# Designing a nanobody against a STAS/SEC14 domain-containing protein

The target is a STAS/SEC14 domain-containing protein from Methylomonas.

Target sequence: MGYGLKWERIGVVKKFTEKVNDTEFMAATEDVQNNPNFGSILFVINDFSEVNDFEVTPPIIKAYFASVADAYRVNDKVKIAFITQDRELEAQINTFVHSSPLPYRSRVFKSVSEARNWCKGPKFKSP

Starting nanobody, numbered sequentially along the chain: QVQLQESGGGLVQPGGSLRLSCAASGTIANRIIMGWYRQAPGKERELVASIVRTTTAVYAESVEGRFTISRDNVKNTLYLQMNSLKPEDTAMYYCRDFRNRSWGQGTQVTVSS

The two are predicted to dock like this:
């Protein structure tokens, strides 16, 4: 598998490396959405910062966003972030975000740190 | 590992209907997305329909309004109802659960007058 999951206190980071295709992307999606902790997290981060061969097809990206909207029944607070410095990939992801059922719940960032801040907002502070 | 077996293909006239089945060897209840691909001679495999859980379907433009994907998590079976078939729907049809890296044998659909 070309991905790893890092579960944090209130979120999860899916980190992909080198190549990602339909199978790996949907496998990671299932690992997260089927996890017992999914109902309690505030963010899912799809980290593509170390991906140099993005092979997830447009129909699967569309189906992914349909699955995110469906998962709203389980978690109506979660935000979805995508991490990339690749301008072409960013534009592709933004096309699907803007046409998705819940476009305000997803965003592209250049770093995981920025994504965490967006997903938490100013009202979430460390004790 | 869950294995998938396609069936229900055949030879039909234009305008006809077929229902494809994809029988799983184990539970598919935890699969978020399943789908049907097709491959015509000399072409790449293409996704024609996918279903999120049992409720939300996404179709290729070329089949929307004519094909209906559904799944039965009790019977562990995925279906593709194909209506108003056209010669350009002629292809080998495959189902997927996206955990399996390998393809099944598929089921042939041939639409010819």
């Amino acid at each position: 598998m070309g991905y790893g999951l890092k579960w944090e206190r209130i979120g999860v980071v899916k980190k992909f490396t080198e190549k990602v295709n339909d199978t790996e992307f949907m496998a990671a999606t299932e690992d997260v959405q089927n996890n017992p902790n999914f109902g309690s997290i505030l963010f899912v981060i799809n980290d593509f910062s170390e991906v140099n061969d993005f092979e997830v097809t447009p129909p699967i990206i569309k189906a992914y966003f349909a699955s995110v909207a469906d998962a709203y029944r389980v978690n109506d607070k979660v935000k979805i972030a995508f991490i990339t410095q690749d301008r072409e990939l960013e534009a592709q992801i933004n096309t699907f975000v803007h046409s998705s059922p819940l476009p305000y719940r997803s965003r592209v960032f250049k770093s995981v740190s920025e994504a965490r801040n967006w997903c938490k907002g100013p009202k979430f502070k460390s004790p | 590992q869950v294995q998938l077996q396609e069936s229900g293909g055949g030879l039909v006239q234009p305008g006809g209907s077929l229902r494809l089945s994809c029988a799983a060897s184990g539970t598919i209840a935890n699969r978020i997305i399943m789908g049907w691909y097709r491959q015509a001679p000399g072409k790449e495999r293409e996704l024609v329909a996918s279903i999120v859980r049992t409720t939300t379907a996404v179709y290729a433009e070329s089949v929307e309004g004519r094909f209906t994907i559904s799944r039965d998590n009790v019977k562990n079976t995925l279906y593709l109802q194909m209506n108003s078939l056209k010669p350009e729907d002629t292809a080998m049809y495959y189902c997927r659960d996206f955990r399996n890296r390998s393809w099944g044998q598929g089921t042939q659909v041939t639409v010819s007058s």

All structures and effects on binding described here come from computer modelling, not from measurement.

## Round 1: Arg53Leu

Each round is compared with the reference, the best design so far, which at first is the starting nanobody. Its Arg53, in CDR2, forms a salt bridge with the target's Asp70.

Leucine here is predicted to diminish binding. It rests against Asp70 but cannot pair with the charge, and the binder's Val52 loses contact with that aspartate. A hydrocarbon side chain is probably a poorer neighbour for the carboxylate.

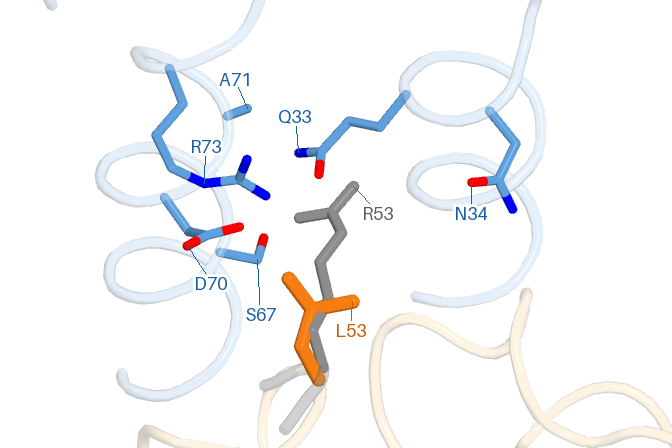
Arg53Leu near the target's Asp70 and Arg73, with the old side chain in gray, the new one in orange and target residues in blue. In every panel, a dashed line is a polar contact in that particular model; the text goes by what most predictions agree on, which may be fewer bonds.

## Round 2: Arg101Val

The binder's Arg101, in CDR3, makes a salt bridge with the target's Glu24.

With valine, predicted affinity is about the same, and the reference is unchanged. Val101 only grazes the target's Thr23. The lost bridge apparently contributes little, as is common for charge pairs that water can reach.

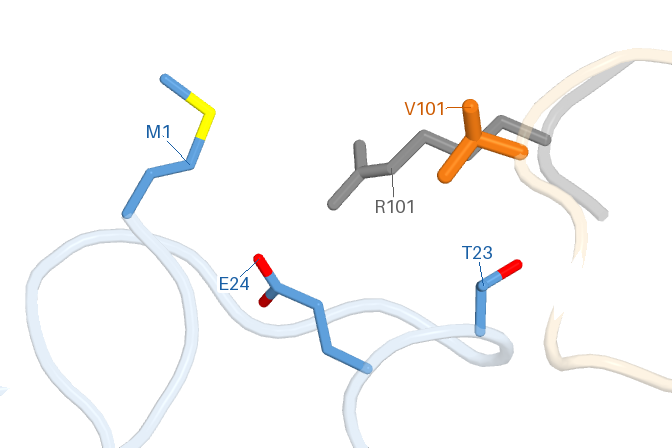
Arg101Val with the target's Thr23 and Glu24.

## Round 3: Ile33Arg

In CDR1, the binder's Ile33 lies against the target's Met26 and Ala63, both in helices.

The arginine variant is far less likely to bind, by the model, which finds no reliable placement for it. There are thus no new contacts to read, but forcing a charge into a nonpolar spot is a plausible cause.

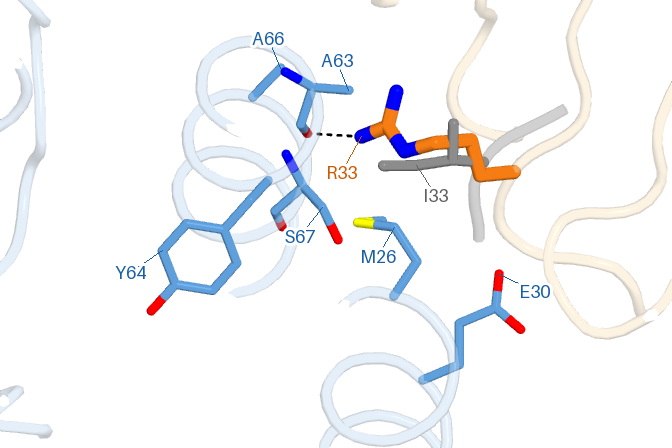
Ile33Arg with the target's Met26, Glu30 and Ala63.

## Round 4: Val52Tyr

Val52, in the binder's CDR2, sits against Ala66, Ser67 and Asp70 on a target helix.

Predicted affinity falls. Tyr52 keeps Ser67 and Asp70 and hydrogen-bonds to the target's Gln33, but gives up Ala66. The binder's Ile33 and Arg99 also come away from the target's Ala63 and Ala27, respectively. The larger side chain may disturb a close fit.

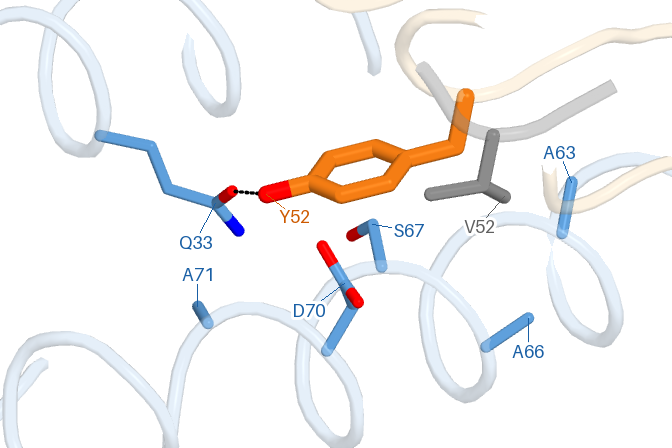
Val52Tyr with the target's Gln33, Ala66, Ser67 and Asp70.

## Round 5: Arg99Met

The binder's Arg99, in CDR3, touches the target's Ala27 and forms salt bridges with Glu30 and Asp31.

Methionine is predicted to boost binding, and this variant becomes the reference. Met99 lies on Ala27 and Glu30, while the backbone of the binder's Ile33 gains a hydrogen bond to Glu30. Some packing on the target's Ala63 and Asp22 is lost. A flexible, uncharged chain may cover this helix at a lower cost in shed water than arginine does.

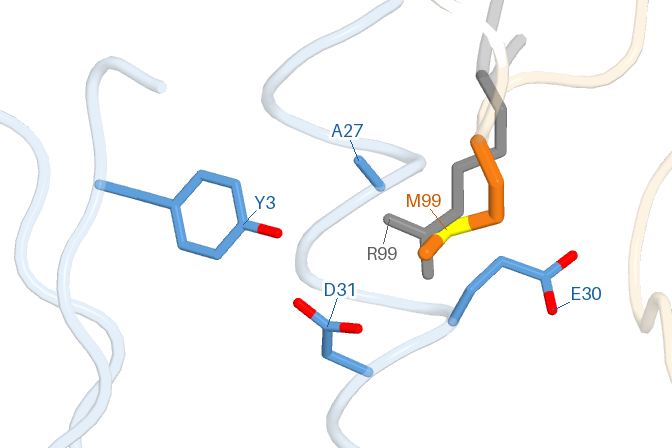
Arg99Met with the target's Ala27, Glu30 and Asp31.

## Round 6: Ile33Phe and Thr54Asp

The binder's Ile33 now contacts the target's Met26 and Ser67, and its backbone bonds to Glu30. Thr54, in CDR2, has no lasting contact with the target.

The pair is predicted to be advantageous, and both changes enter the reference. Phe33 keeps the isoleucine's contacts and adds the target's Thr29, while Asp54 stays clear of the surface. CDR2 resettles: Val52, Thr56 and Val58 pick up the target's Ala63, Ala66 and Pro59, respectively. Packing on Asp70 loosens, and the binder's Arg53 no longer crowds the target's like-charged Arg73. The ring may fill the space between the helices better, but the credit cannot be divided between the changes.

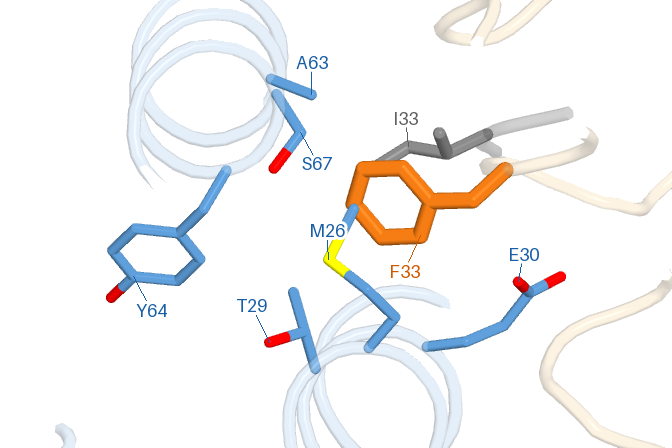
Ile33Phe with the target's Met26, Thr29, Glu30 and Ser67.

## Round 7: Arg53Gly

In this reference, the binder's Arg53 only brushes the target's Gln33 and Asp70.

Predicted affinity falls steeply. Gly53 makes no stable contact, and the binder's Phe98 leaves the target's Asp22. Such light contacts hardly explain so large a drop. Glycine may loosen CDR2, and removing the positive charge may weaken attraction to a largely acidic surface.

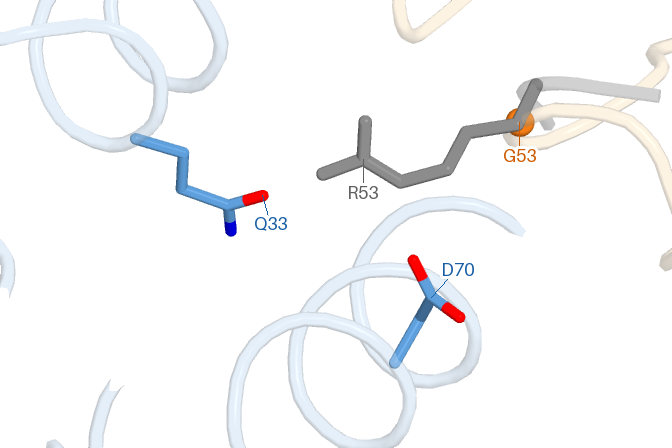
Arg53Gly with the target's Gln33 and Asp70.

## Round 8: Ile32Val and Arg53Lys

Ile32, in the binder's CDR1, covers the target's Glu30, Gln33 and Asn34, with a backbone hydrogen bond to Glu30. The binder's Arg53 is in faint contact with Gln33 and Asp70.

Together the changes are predicted to diminish binding. Val32 keeps only the interactions with Glu30, while Lys53 packs against Asp70 and forms a salt bridge with it. The shorter reach at position 32 may outweigh that bridge, although lysine could carry a cost of its own.

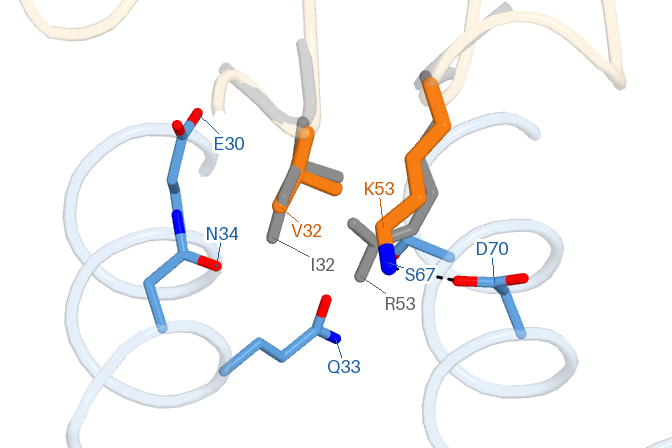
Ile32Val and Arg53Lys with the target's Glu30, Gln33, Asn34 and Asp70.

## Round 9: Thr55Asn

The binder's Thr55, in CDR2, just skims the target's Asp70.

By the model, the asparagine variant is less likely to bind. Asn55 has no persistent contact. The binder's Arg53 gains a hydrogen bond to the target's Asn34, but Val52 leaves the target's Ala63, and the binder's Asp54 comes close to the like-charged Asp70. The cost is probably indirect, through a shift in the loop.

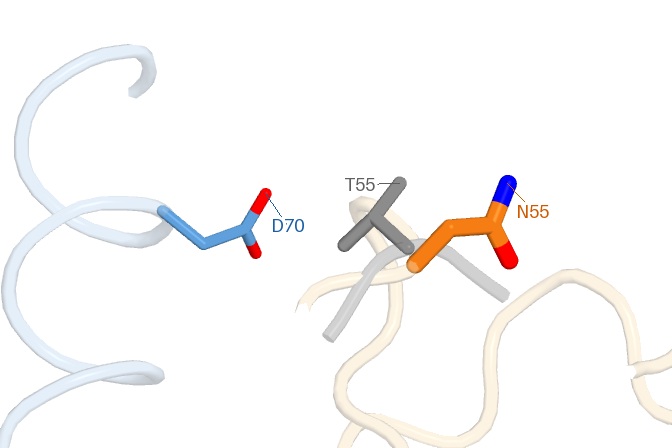
Thr55Asn beside the target's Asp70.

## Round 10: Phe98Tyr

Phe98, in the binder's CDR3, rests on the target's Asp22, Met26 and Ile60.

Predicted affinity rises, and the tyrosine variant takes over as the reference. Tyr98 stays on Asp22 and Met26 but no longer on Ile60. The contacts alone do not explain the gain. Possibly a ring with a polar tip suits the boundary between a methionine and an aspartate.

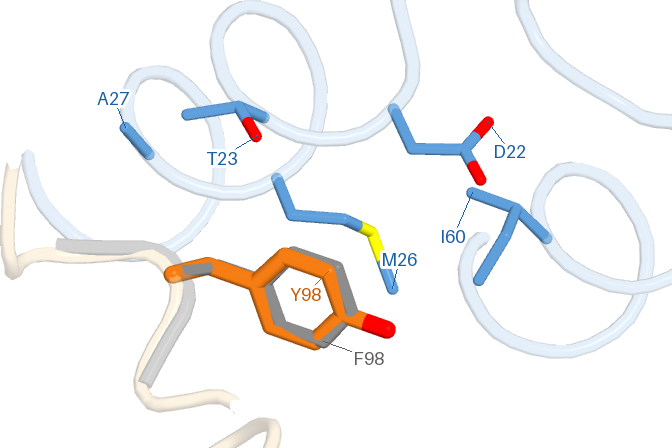
Phe98Tyr with the target's Asp22, Met26 and Ile60.

## Round 11: Arg31Val and Phe33Gln

Both positions are in the binder's CDR1. Arg31 grazes the target's Glu30, while Phe33 lies on Met26, Thr29 and Ser67 and bonds to Glu30 through its backbone.

This combination is predicted to be very damaging. Val31 has no regular contact. The new glutamine keeps the backbone bond, touches the target's Ala63 and hydrogen-bonds to its backbone, but abandons all the ring's packing partners. The binder's framework Tyr37 also loses a hydrogen bond to the target's Asp22. Lost nonpolar packing is a likely cause, though Arg31Val may contribute.

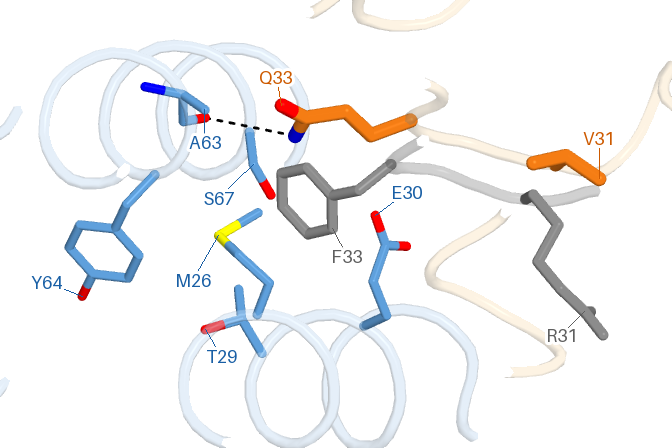
Phe33Gln and Arg31Val with the target's Met26, Thr29, Glu30, Ala63 and Ser67.

## Round 12: Tyr98Asp

The ring of the binder's Tyr98 sits on the target's Asp22 and Met26.

Aspartate is predicted to diminish binding sharply. Asp98 still touches Met26 but presses its negative charge against the target's Glu30. Hydrogen bonds from the binder's Tyr37 to Asp22 and from its Arg96 to the target's Thr23 disappear. Repulsion probably compounds the loss of the ring.

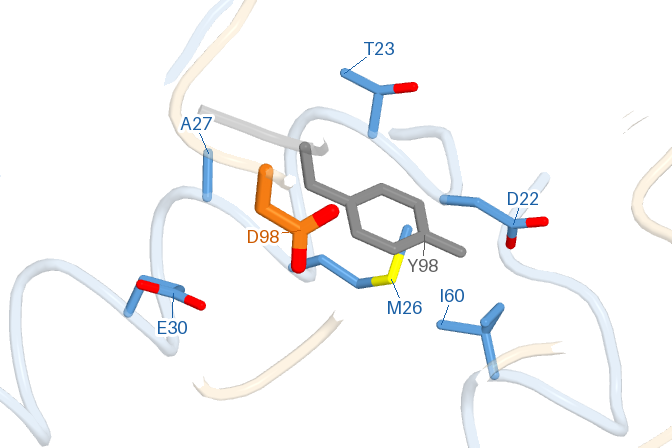
Tyr98Asp with the target's Asp22, Thr23, Met26 and Glu30.

## Round 13: Ile32Ser

The binder's Ile32 spans the target's Glu30, Gln33 and Asn34, and its backbone bonds to Glu30.

With serine, predicted affinity falls. Ser32 holds on to Glu30, hydrogen bond included, but does not reach Gln33 or Asn34. Valine leaves the same gap in round 8, which suggests that covering these residues matters. Even polar side chains offer carbon atoms for an isoleucine to pack against.

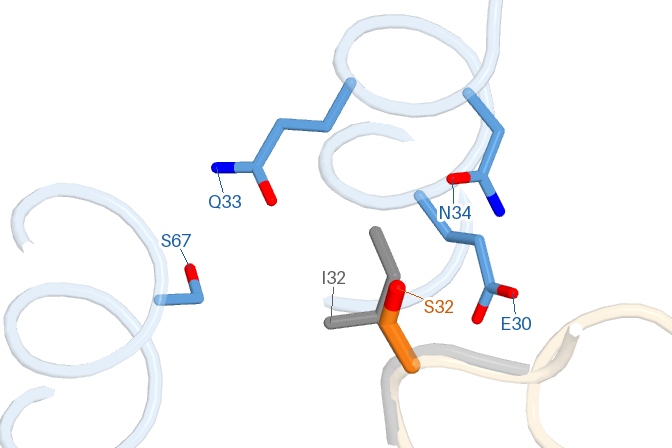
Ile32Ser with the target's Glu30, Gln33 and Asn34.

## Round 14: Tyr98Asn

This change puts a small, neutral amide in place of the binder's Tyr98, which contacts the target's Asp22 and Met26.

The variant is less likely to bind, by the model. Asn98 retains only Met26, and the binder's Tyr37 and Arg96 again lose their hydrogen bonds. The decline is milder than with aspartate, consistent with one penalty for removing the ring and another for adding negative charge.

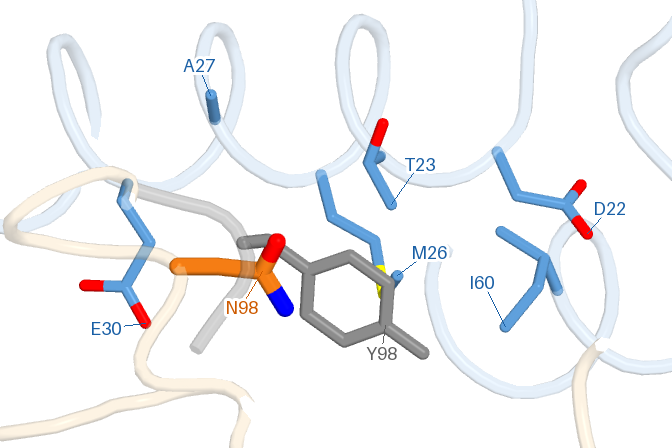
Tyr98Asn with the target's Asp22, Thr23 and Met26.

## Round 15: Phe33Leu and Tyr59Phe

The binder's Phe33 contacts the target's Met26, Thr29 and Ser67, with its backbone bonded to Glu30. Tyr59, in the binder's CDR2, lightly touches the target's Pro59.

Predicted affinity falls a long way. Leu33 keeps Met26 and the backbone bond but exchanges Thr29 and Ser67 for Ala63, and Phe59 makes no consistent contact. Leucine may fill the site less well than a flat ring, but the missing hydroxyl at position 59 could also matter.

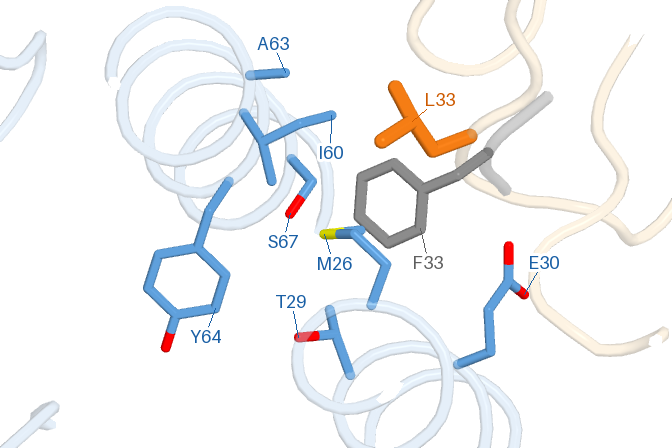
Phe33Leu with the target's Met26, Thr29, Ala63 and Ser67.

## Round 16: Ile32Leu and Thr56Pro

The binder's Ile32 lies along the target's Glu30, Gln33 and Asn34. Thr56, in CDR2, rests on the target's Ala66.

These changes are predicted to be damaging. Leu32 preserves all the isoleucine's contacts, including the backbone bond, whereas Pro56 loses Ala66 and the binder's Val58 leaves the target's Lys62. That points toward proline, which constrains the backbone and may reshape CDR2, though neither change is tested alone.

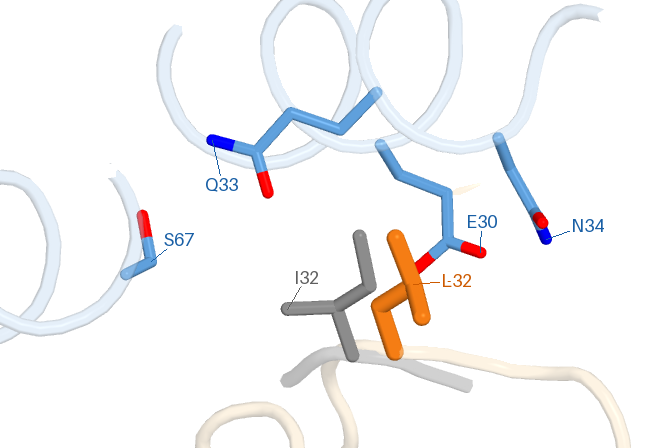
Ile32Leu with the target's Glu30, Gln33 and Asn34.

## Round 17: Phe33Met

Here a flexible, nonpolar chain replaces the binder's Phe33, whose ring meets the target's Met26, Thr29 and Ser67.

Methionine is predicted to diminish binding. Like leucine, it keeps Met26 and the backbone bond to the target's Glu30, and touches Ala63 instead of Thr29 and Ser67. Because this change stands alone, it is the clearest sign that the ring's shape matters beyond simply being hydrophobic.

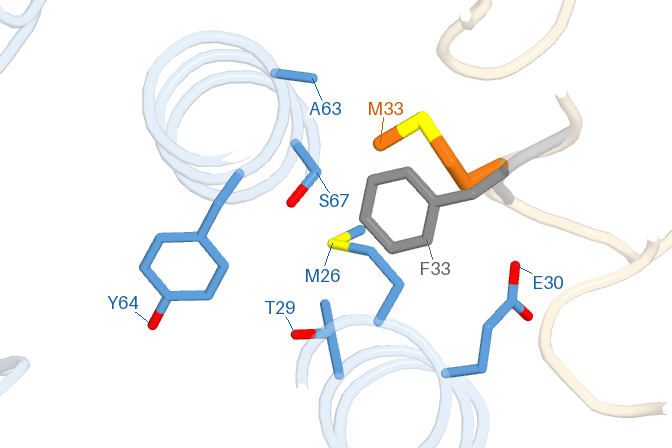
Phe33Met with the target's Met26, Thr29, Ala63 and Ser67.

## Round 18: Val52Gln

The binder's Val52 now nestles against the target's Ala63 and Ser67.

The model rates the glutamine variant less likely to bind. Gln52 touches Ser67 and hydrogen-bonds to its backbone, but loses Ala63, and the binder's Thr56 lifts off the target's Ala66. As with tyrosine, a longer side chain seems to buy a hydrogen bond at the expense of snug packing.

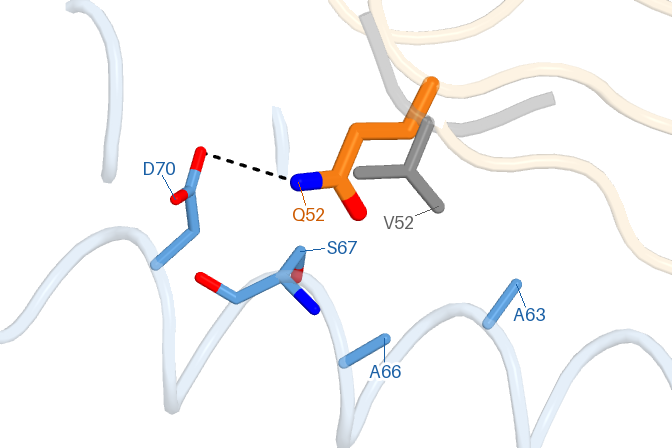
Val52Gln with the target's Ala63, Ala66 and Ser67.

## Round 19: Arg53Glu and Tyr98Phe

The binder's Arg53 makes glancing contact with the target's Asn34 and Asp70, and its Tyr98 lies on Asp22 and Met26.

The pair is predicted to be severely damaging, and the model yields no trustworthy arrangement of the complex. Phenylalanine at 98 undoes an earlier gain, but previous references dock with it. Suspicion therefore falls mainly on Glu53, which would put a negative charge near Asp70, although the effects are not separated.

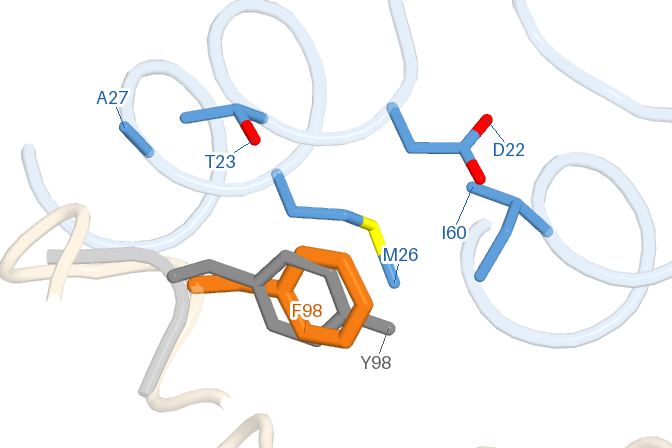
Tyr98Phe, with the variant laid onto the reference's pose, beside the target's Asp22, Met26 and Ile60.

## The resulting design

The best design is the reference from round 10, carrying Ile33Phe, Thr54Asp, Phe98Tyr and Arg99Met. It is far more likely to bind than the starting nanobody, by the model, and its interface is predicted with confidence.

Final sequence: QVQLQESGGGLVQPGGSLRLSCAASGTIANRIFMGWYRQAPGKERELVASIVRDTTAVYAESVEGRFTISRDNVKNTLYLQMNSLKPEDTAMYYCRDYMNRSWGQGTQVTVSS

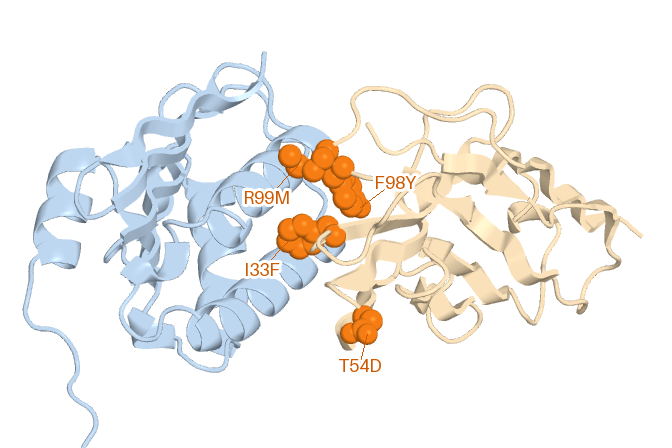
The whole final complex, with the target in pale blue, the binder in pale orange and the side chains that differ from the start as orange spheres.

## What this target wants from a binder

The predictions favor close packing across the target's helical stretches from Asp22 to Asn34 and from Pro59 to Asp70. In CDR1, they favor an aromatic ring at binder position 33, where phenylalanine reaches Met26, Thr29 and Ser67. Position 32 suits a nonpolar side chain long enough to cover Gln33 and Asn34, as isoleucine does. The backbone at both positions bonds to the target's Glu30, and that of the binder's Asn30 bonds to Asn34.

In CDR3, the model prefers tyrosine at 98, over the target's Asp22 and Met26, and methionine at 99, over Ala27 and Glu30. Hydrogen bonds from the binder's Tyr37 and Arg96 to the target's Asp22 and Thr23 accompany this arrangement, while position 101 tolerates losing its charge.

In CDR2, the predictions favor a compact valine at 52 and keeping Arg53 and Thr55, despite the light contacts of those two. The binder's Thr56, Val58 and framework Leu47 complete the packing along the target helix that bears Pro59, Ala63 and Ala66.

The changes to avoid, by the model, are charged or polar side chains at 33, small ones at 32 or 98, longer ones at 52, and glycine at 53. Negative charge is unfavorable at 98 and probably at 53, and proline at 56 is suspect. Against this target, an added hydrogen bond or salt bridge is not predicted to make up for lost packing.